Fitting a minibinder to a DUF385 domain-containing protein

A surface that mixes oily side chains with charges and exposed backbone poses a chemical problem: a binder must cover the oily parts without stranding polar groups away from water. The site on this DUF385 domain-containing protein from Actinomycetes is such a surface. All structures and outcomes here are computed predictions, untested by experiment.

The target sequence is: MGTETKPAGRPAGRAQKLRVQGLVNAISRAALSTPGVAKGIGQNLILLYVYGRKSGKRYAIPIAYMAHDGKILIGTQFGWSRNLRTGDPIQVRYKGKLRSADVEVVTDPDRVAELYTVMCRKNHAFANFHAIGFDSSGEPDADAVRAAVEQGARAILLTPQVG

The starting binder, with 69 residues and three helices, is: MSLKDEEEEVKETGKLLKKAIAAYPKEFEEGLKKIKEKGLSDEEEIKKIKELMLQAIMKYSEEQAKKID

Modelled complex:
């Protein structure tokens, strides 16, 4: 196959892309061939269907969540919550099922700080992702939580509708 | 949760994880090497690998959410 379909100027880039793809497939197969791992990861994930306000395009946003007071709690650092409105249900895929869920977008800074403190206690990976450390008592650092709120942290509460 | 619902959840999680790792493959590979080097018990190693996968997904989710208009 000495064809012109393999330009001479890109062999390193093509080989690197193929190696990366092979690595991702191998890692994914190894991780997902242990059913307990894949199932456990899925128990922390929800898929949100969010519509673009300008395009009308449906975005499928996979996101980590936590259970809190019988609701689904999500923290995020950006304003895509502007595409959600308290009182307007959205479609979600939750525990394998497509469901409607009631939405509360939490914007009050004190309440956001309280929910972020809860999330950091429950999940140290979440705390690390948001650069929130812990104080000498083991509690999330209040100044770091407040800083995240000031930088635009938001919280979303979802309640799957019954039936 | 039915067995069919569990199977679909695993398939969807697998698709997401592939996308998340593909977005930042060197970071995931480095994290995995560090976990393997610690000599952890099987249970502890699985827990750390799960955490690494969730971190990859969180980063991917934030990048996808930035695209919403």

Mutations are always in the binder. Each variant is made from and compared with the reference, the best design so far.

What does Leu54Met/Ile68Asn do to the starting design? Predicted affinity is far lower. Leu54 only grazed the target, while Ile68, in the binder's tail, lay against target Val50, Tyr59, Ile61, Trp80 and Asn83. Asparagine may suit that largely oily patch poorly, but the variant has no reliable pose, and neither mutation can be singled out.

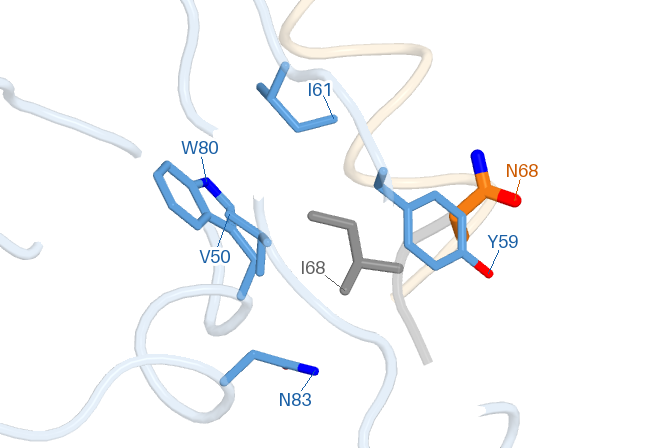
Ile68Asn, laid onto the earlier pose near target Val50, Tyr59, Ile61 and Trp80, with the old side chain gray, the new one orange and target residues blue. Dashes in these pictures mark polar contacts in a single prediction; the discussion ignores those that don't recur across predictions.

How does the charge reversal Glu29Lys fare in the second helix? Predicted affinity is about the same, and the reference stays. Glutamate rested against target Leu23, which lysine only brushes, so that contact seems to matter little.

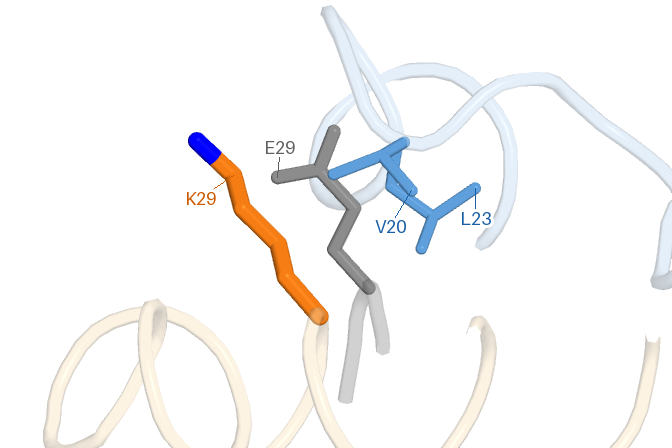
Glu29Lys beside target Val20 and Leu23.

And Asp5Gly/Glu9Asp, in the first helix? The variant runs level with the reference in silico and is not kept. Glycine gives up the salt bridge to target Lys97, while Asp9 leaves target Gly42 and hydrogen bonds to the backbone of target Gly96. The bridge may be dispensable, or the new bond may compensate.

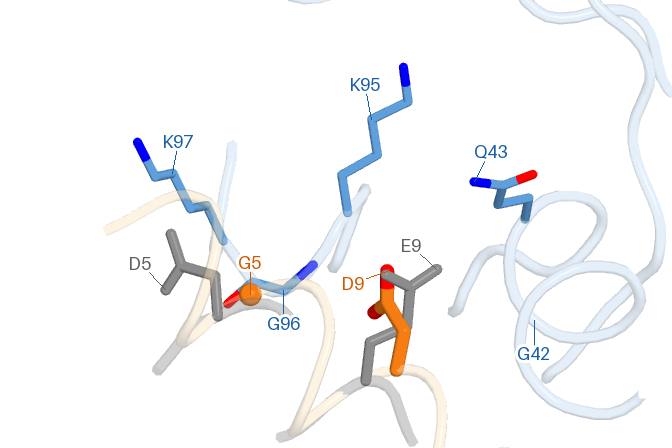
Glu9Asp and Asp5Gly near target Gly42, Lys95, Gly96 and Lys97.

What about larger rings in the same region, with Asp5His/Glu8Trp/Glu9His? Again predicted affinity hardly moves, and the reference stands. His5 touches target Gly96 and Lys97 without a salt bridge, Trp8 reaches target Arg93 and Gly96, and His9 stays beside target Lys95. This edge appears to accept varied chemistry.

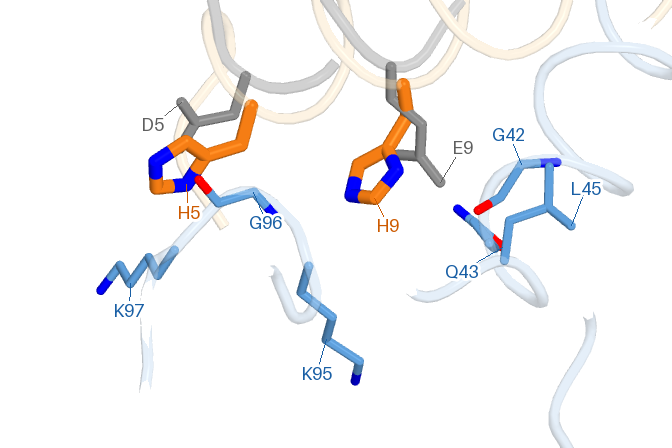
Glu9His and Asp5His near target Lys95, Gly96 and Lys97.

Where does Asp5Phe/Val10Glu lead? Predicted affinity is higher, and this becomes the reference. Phe5 drops the salt bridge and finds no lasting partner. Valine touched only target Ala38, whereas the longer Glu10 also reaches target Pro35 and Lys39. An acid near that lysine is plausibly helpful, though the two mutations share the credit.

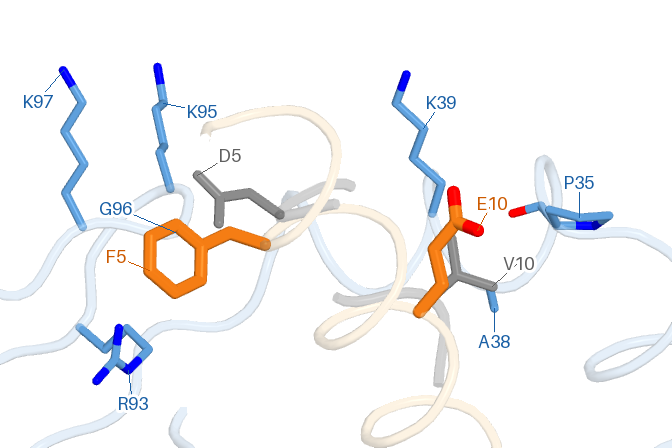
Val10Glu and Asp5Phe with target Pro35, Ala38, Lys39 and Lys97.

What follows from Lys66Asp, at the end of the third helix? It outperforms the reference in silico and replaces it. Lysine had no stable contact, but aspartate sits against target Phe78 and hydrogen bonds to the backbone of target Gly79. That glycine lies at the start of a helix, where free backbone NH groups often welcome a short acid, which may explain the gain.

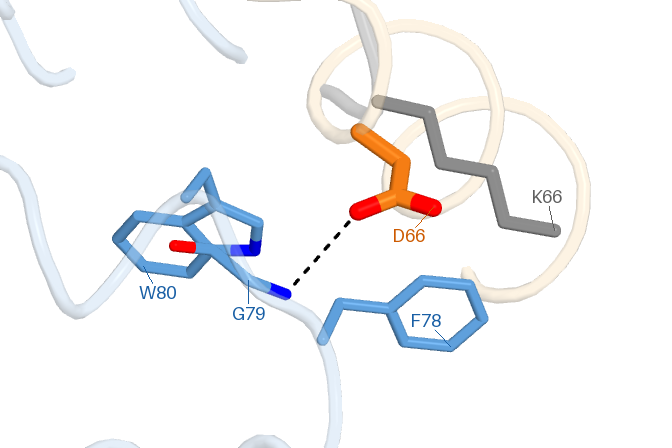
Lys66Asp beside target Phe78, Gly79 and Trp80.

How does the binder respond to the smaller side chains of Leu16Ala/Met58Val? Predicted affinity drops sharply. Ala16 nearly loses touch with target Pro62. Met58 reached target Ala64, Phe126 and Phe129, and valine falls short of Phe126. Both mutations remove hydrophobic bulk, so looser packing is a likely cause.

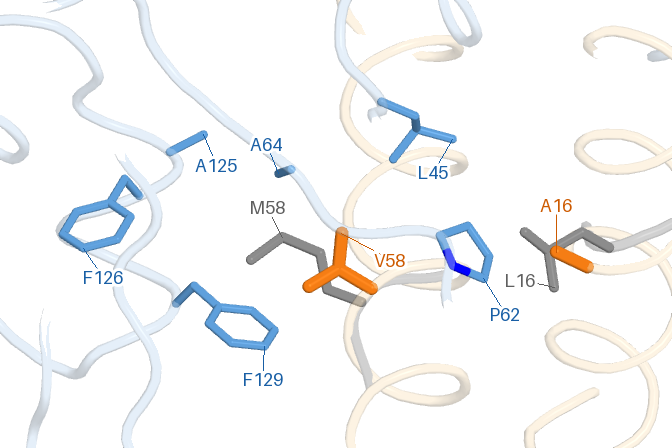
Met58Val and Leu16Ala among target Pro62, Ala64, Phe126 and Phe129.

What is the effect of Leu54Gln alone? The variant underperforms in silico. In the current reference, leucine nestles against target Asn44 and Ala125, and glutamine merely skims them. A polar amide probably fills this space less well than a branched hydrocarbon.

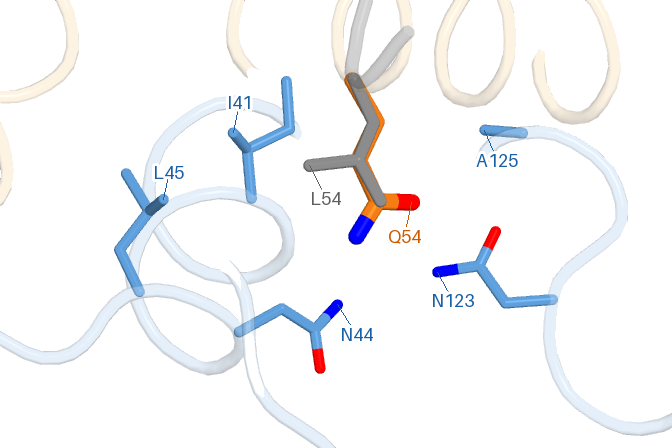
Leu54Gln near target Asn44, Asn123 and Ala125.

How does Ile57Leu/Lys59Ile compare? Its predicted affinity is lower. Position 57 still meets target Leu45, and position 59 still meets target Phe129, so the local contacts do not explain the loss. The pose does shift, and binder Lys18, Ile21 and Pro25 lose contact with target Val24, Ile27 and Val20, respectively.

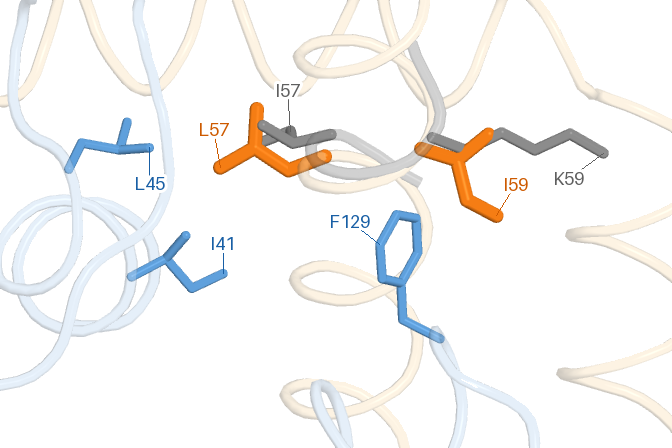
Ile57Leu and Lys59Ile with target Ile41, Leu45 and Phe129.

What comes of Lys18Arg/Gln55Phe/Glu62Ala? It underperforms by a wide margin in silico. Arg18 loosens the contact with target Val24, and Phe55 cannot make glutamine's hydrogen bond to target Asn128. Glu62 hydrogen bonded to target Thr76 and Trp80 while lying against target Phe78 and Phe129, and alanine retains only Phe78. The lost polar bonds are plausible causes, though none is tested separately.

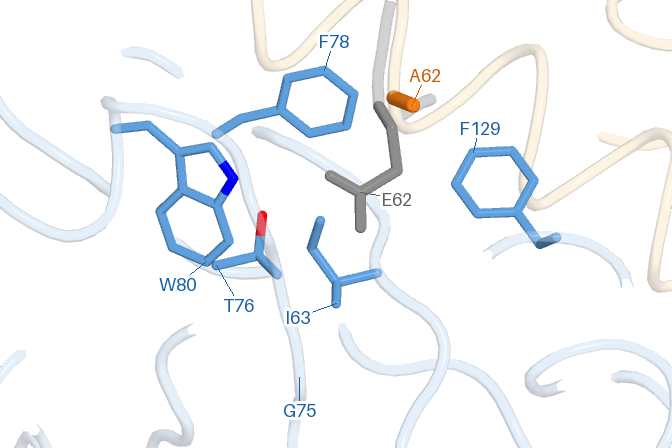
Glu62Ala among target Thr76, Phe78, Trp80 and Phe129.

What happens with Pro25Ala/Asp69Arg? Predicted affinity falls. Alanine weakens the contact with target Val20. At the binder's tip, Asp69 hydrogen bonded to target Ser55 and Tyr59 and to the backbone of target Lys54 and Ser55, whereas arginine bonds only to Ser55, through its own backbone. This target loop carries Arg53 and Lys54, so it probably prefers an acid, although Ala25 may contribute.

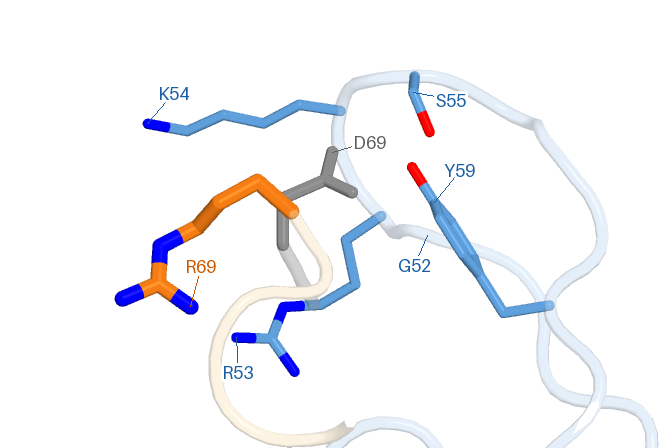
Asp69Arg beside target Arg53, Lys54, Ser55 and Tyr59.

And the hydrophobic pair Pro25Met/Glu62Leu? Predicted affinity is much lower. The pose shifts, Met25 has no lasting contact, and Leu62 keeps only target Phe129, with no bonds to target Thr76 or Trp80. Despite its aromatic neighbours, position 62 may need a polar tip, though the change at 25 clouds that reading.

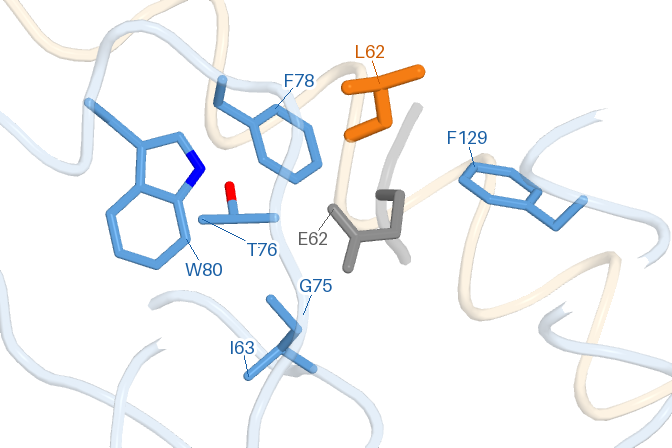
Glu62Leu among target Thr76, Phe78, Trp80 and Phe129.

What does Glu9Lys/Ile46Leu/Glu63Lys bring? It outperforms the reference in silico, and all three mutations are carried forward. Glu9 bonded to the backbone of target Gly96, while Lys9 bonds to the backbone of target Gly42 and Leu45, where carbonyl oxygens would suit its amine. Position 46 goes from a faint contact with target Val37 to no steady one, and position 63 stays against target Phe78. Lys9 is the most visible change, but is not isolated.

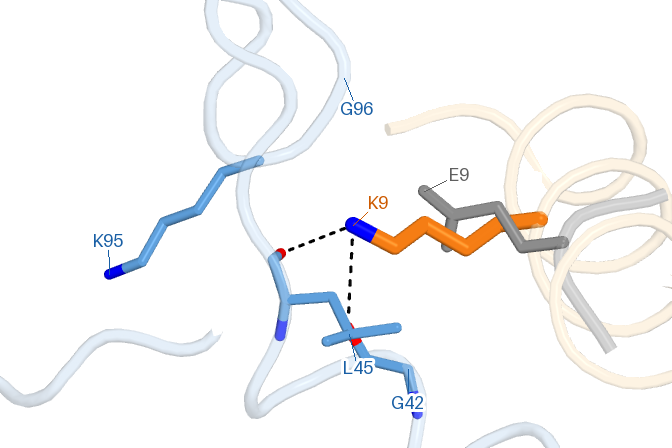
Glu9Lys with target Gly42, Leu45, Lys95 and Gly96.

How does Thr13Ile/Gln55Asn/Glu62His turn out? Predicted affinity is far below that of the reference. Ile13 keeps threonine's contacts with target Ala38, Ile41 and Gly42. The shorter Asn55 loses the bond to target Asn128, and binder Lys9 loses its bond to target Leu45. His62 still hydrogen bonds to target Thr76 and Trp80, so those bonds alone do not secure the outcome, and the contacts leave the size of the loss unexplained.

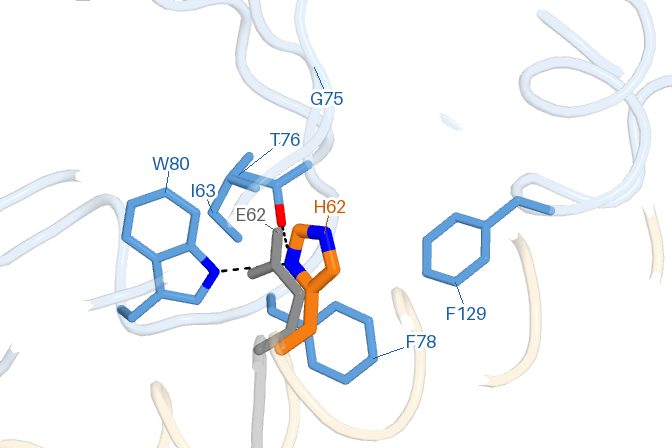
Glu62His among target Ile63, Thr76, Phe78, Trp80 and Phe129.

What does Ile49Ala change? Predicted affinity is essentially unchanged, and the reference stays. Isoleucine only grazed target Ile27, and alanine makes no steady contact. Binder Gln55 also loses its bond to target Asn128 here, which suggests that this bond is not essential.

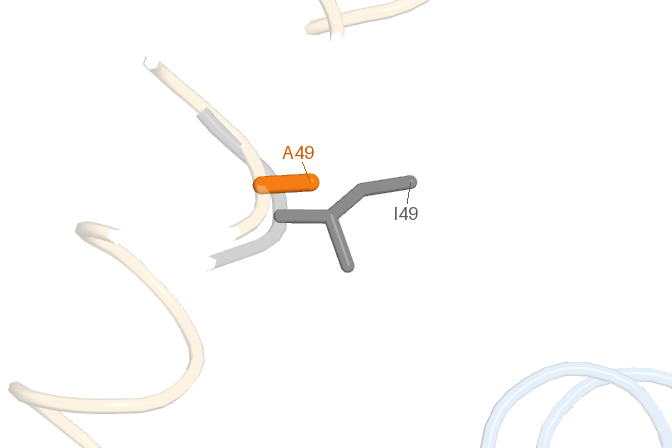
Ile49Ala, with no target residue close enough to be drawn.

What about Leu54Gln/Lys63Glu, which returns position 63 to its starting residue? It underperforms in silico. Gln54 trades target Asn44 and Ala125 for target Ile41, while position 63 touches target Phe78 with either charge. Since Leu54Gln was unfavorable alone, it could account for this result too.

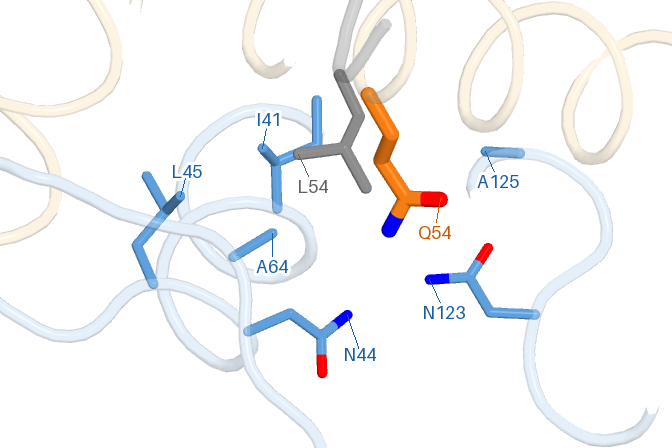
Leu54Gln near target Ile41, Asn44 and Ala125.

Where does Gln55Asn/Glu62His/Ala65Ile land? Predicted affinity is lower, so the reference stays. Asn55 bonds to the backbone of target Ala125 instead of to target Asn128, and His62 keeps the bonds to target Thr76 and Trp80. Ile65 adds target Val50 to alanine's contacts with target Ile61 and Trp80, but binder Ile57 loses target Leu45. Both variants containing Gln55Asn/Glu62His fare worse, which casts suspicion on that pair without separating its members.

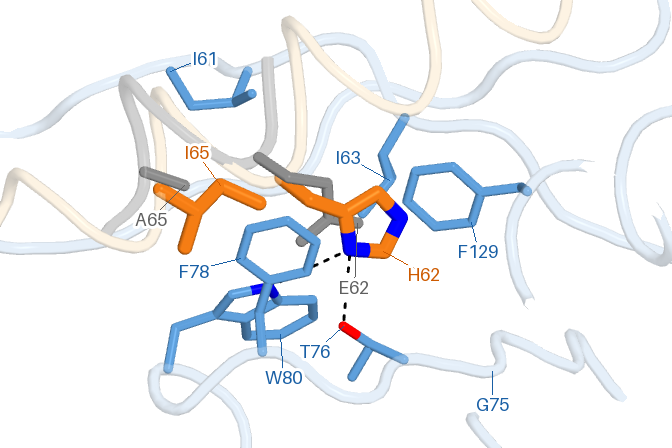
Glu62His and Ala65Ile with target Ile61, Thr76, Phe78 and Trp80.

The best design overall carries Asp5Phe/Glu9Lys/Val10Glu/Ile46Leu/Glu63Lys/Lys66Asp. It far outperforms the start in silico, with a confidently predicted interface.

Its sequence is: MSLKFEEEKEKETGKLLKKAIAAYPKEFEEGLKKIKEKGLSDEEELKKIKELMLQAIMKYSEKQADKID

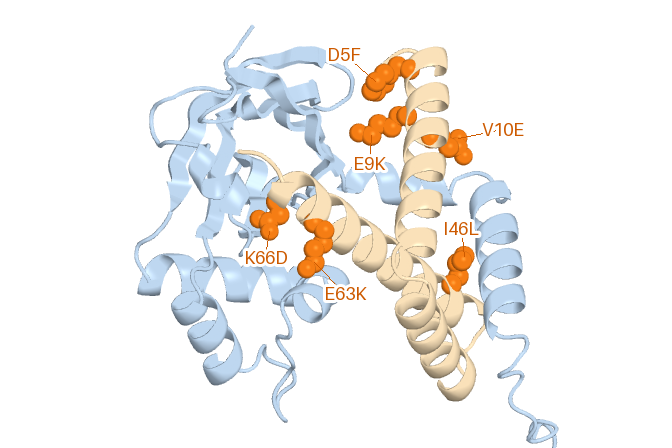
The whole final complex, with the target pale blue, the binder pale orange and side chains that differ from the start as orange spheres.

For this target, the predictions favor a hydrophobic centre bordered by well-placed polar groups, carried mainly by the binder's third helix and tail. They favor Leu54 against target Asn44 and Ala125, Ile57 against target Leu45, a long Met58 reaching target Phe126 and Phe129, and Leu16 against target Pro62. In the tail, Ile68 covers target Val50, Tyr59 and Ile61.

Among polar residues, they favor Glu62 at target Thr76 and Trp80, Asp66 at the backbone of target Gly79, and Asp69 in the target loop around Ser55. In the first helix, they favor Lys9 at the backbone of target Gly42 and Leu45, and Glu10 beside target Lys39. Binder positions 5, 29 and 49 appear more forgiving.

The predictions argue against glutamine at binder position 54 and, less directly, against shrinking 16 and 58, making 68 polar, replacing Glu62 or putting a positive charge at 69. The evidence is firmest for Asp66 and Leu54, whose effects are seen in single mutations, while the other preferences rest on combined changes.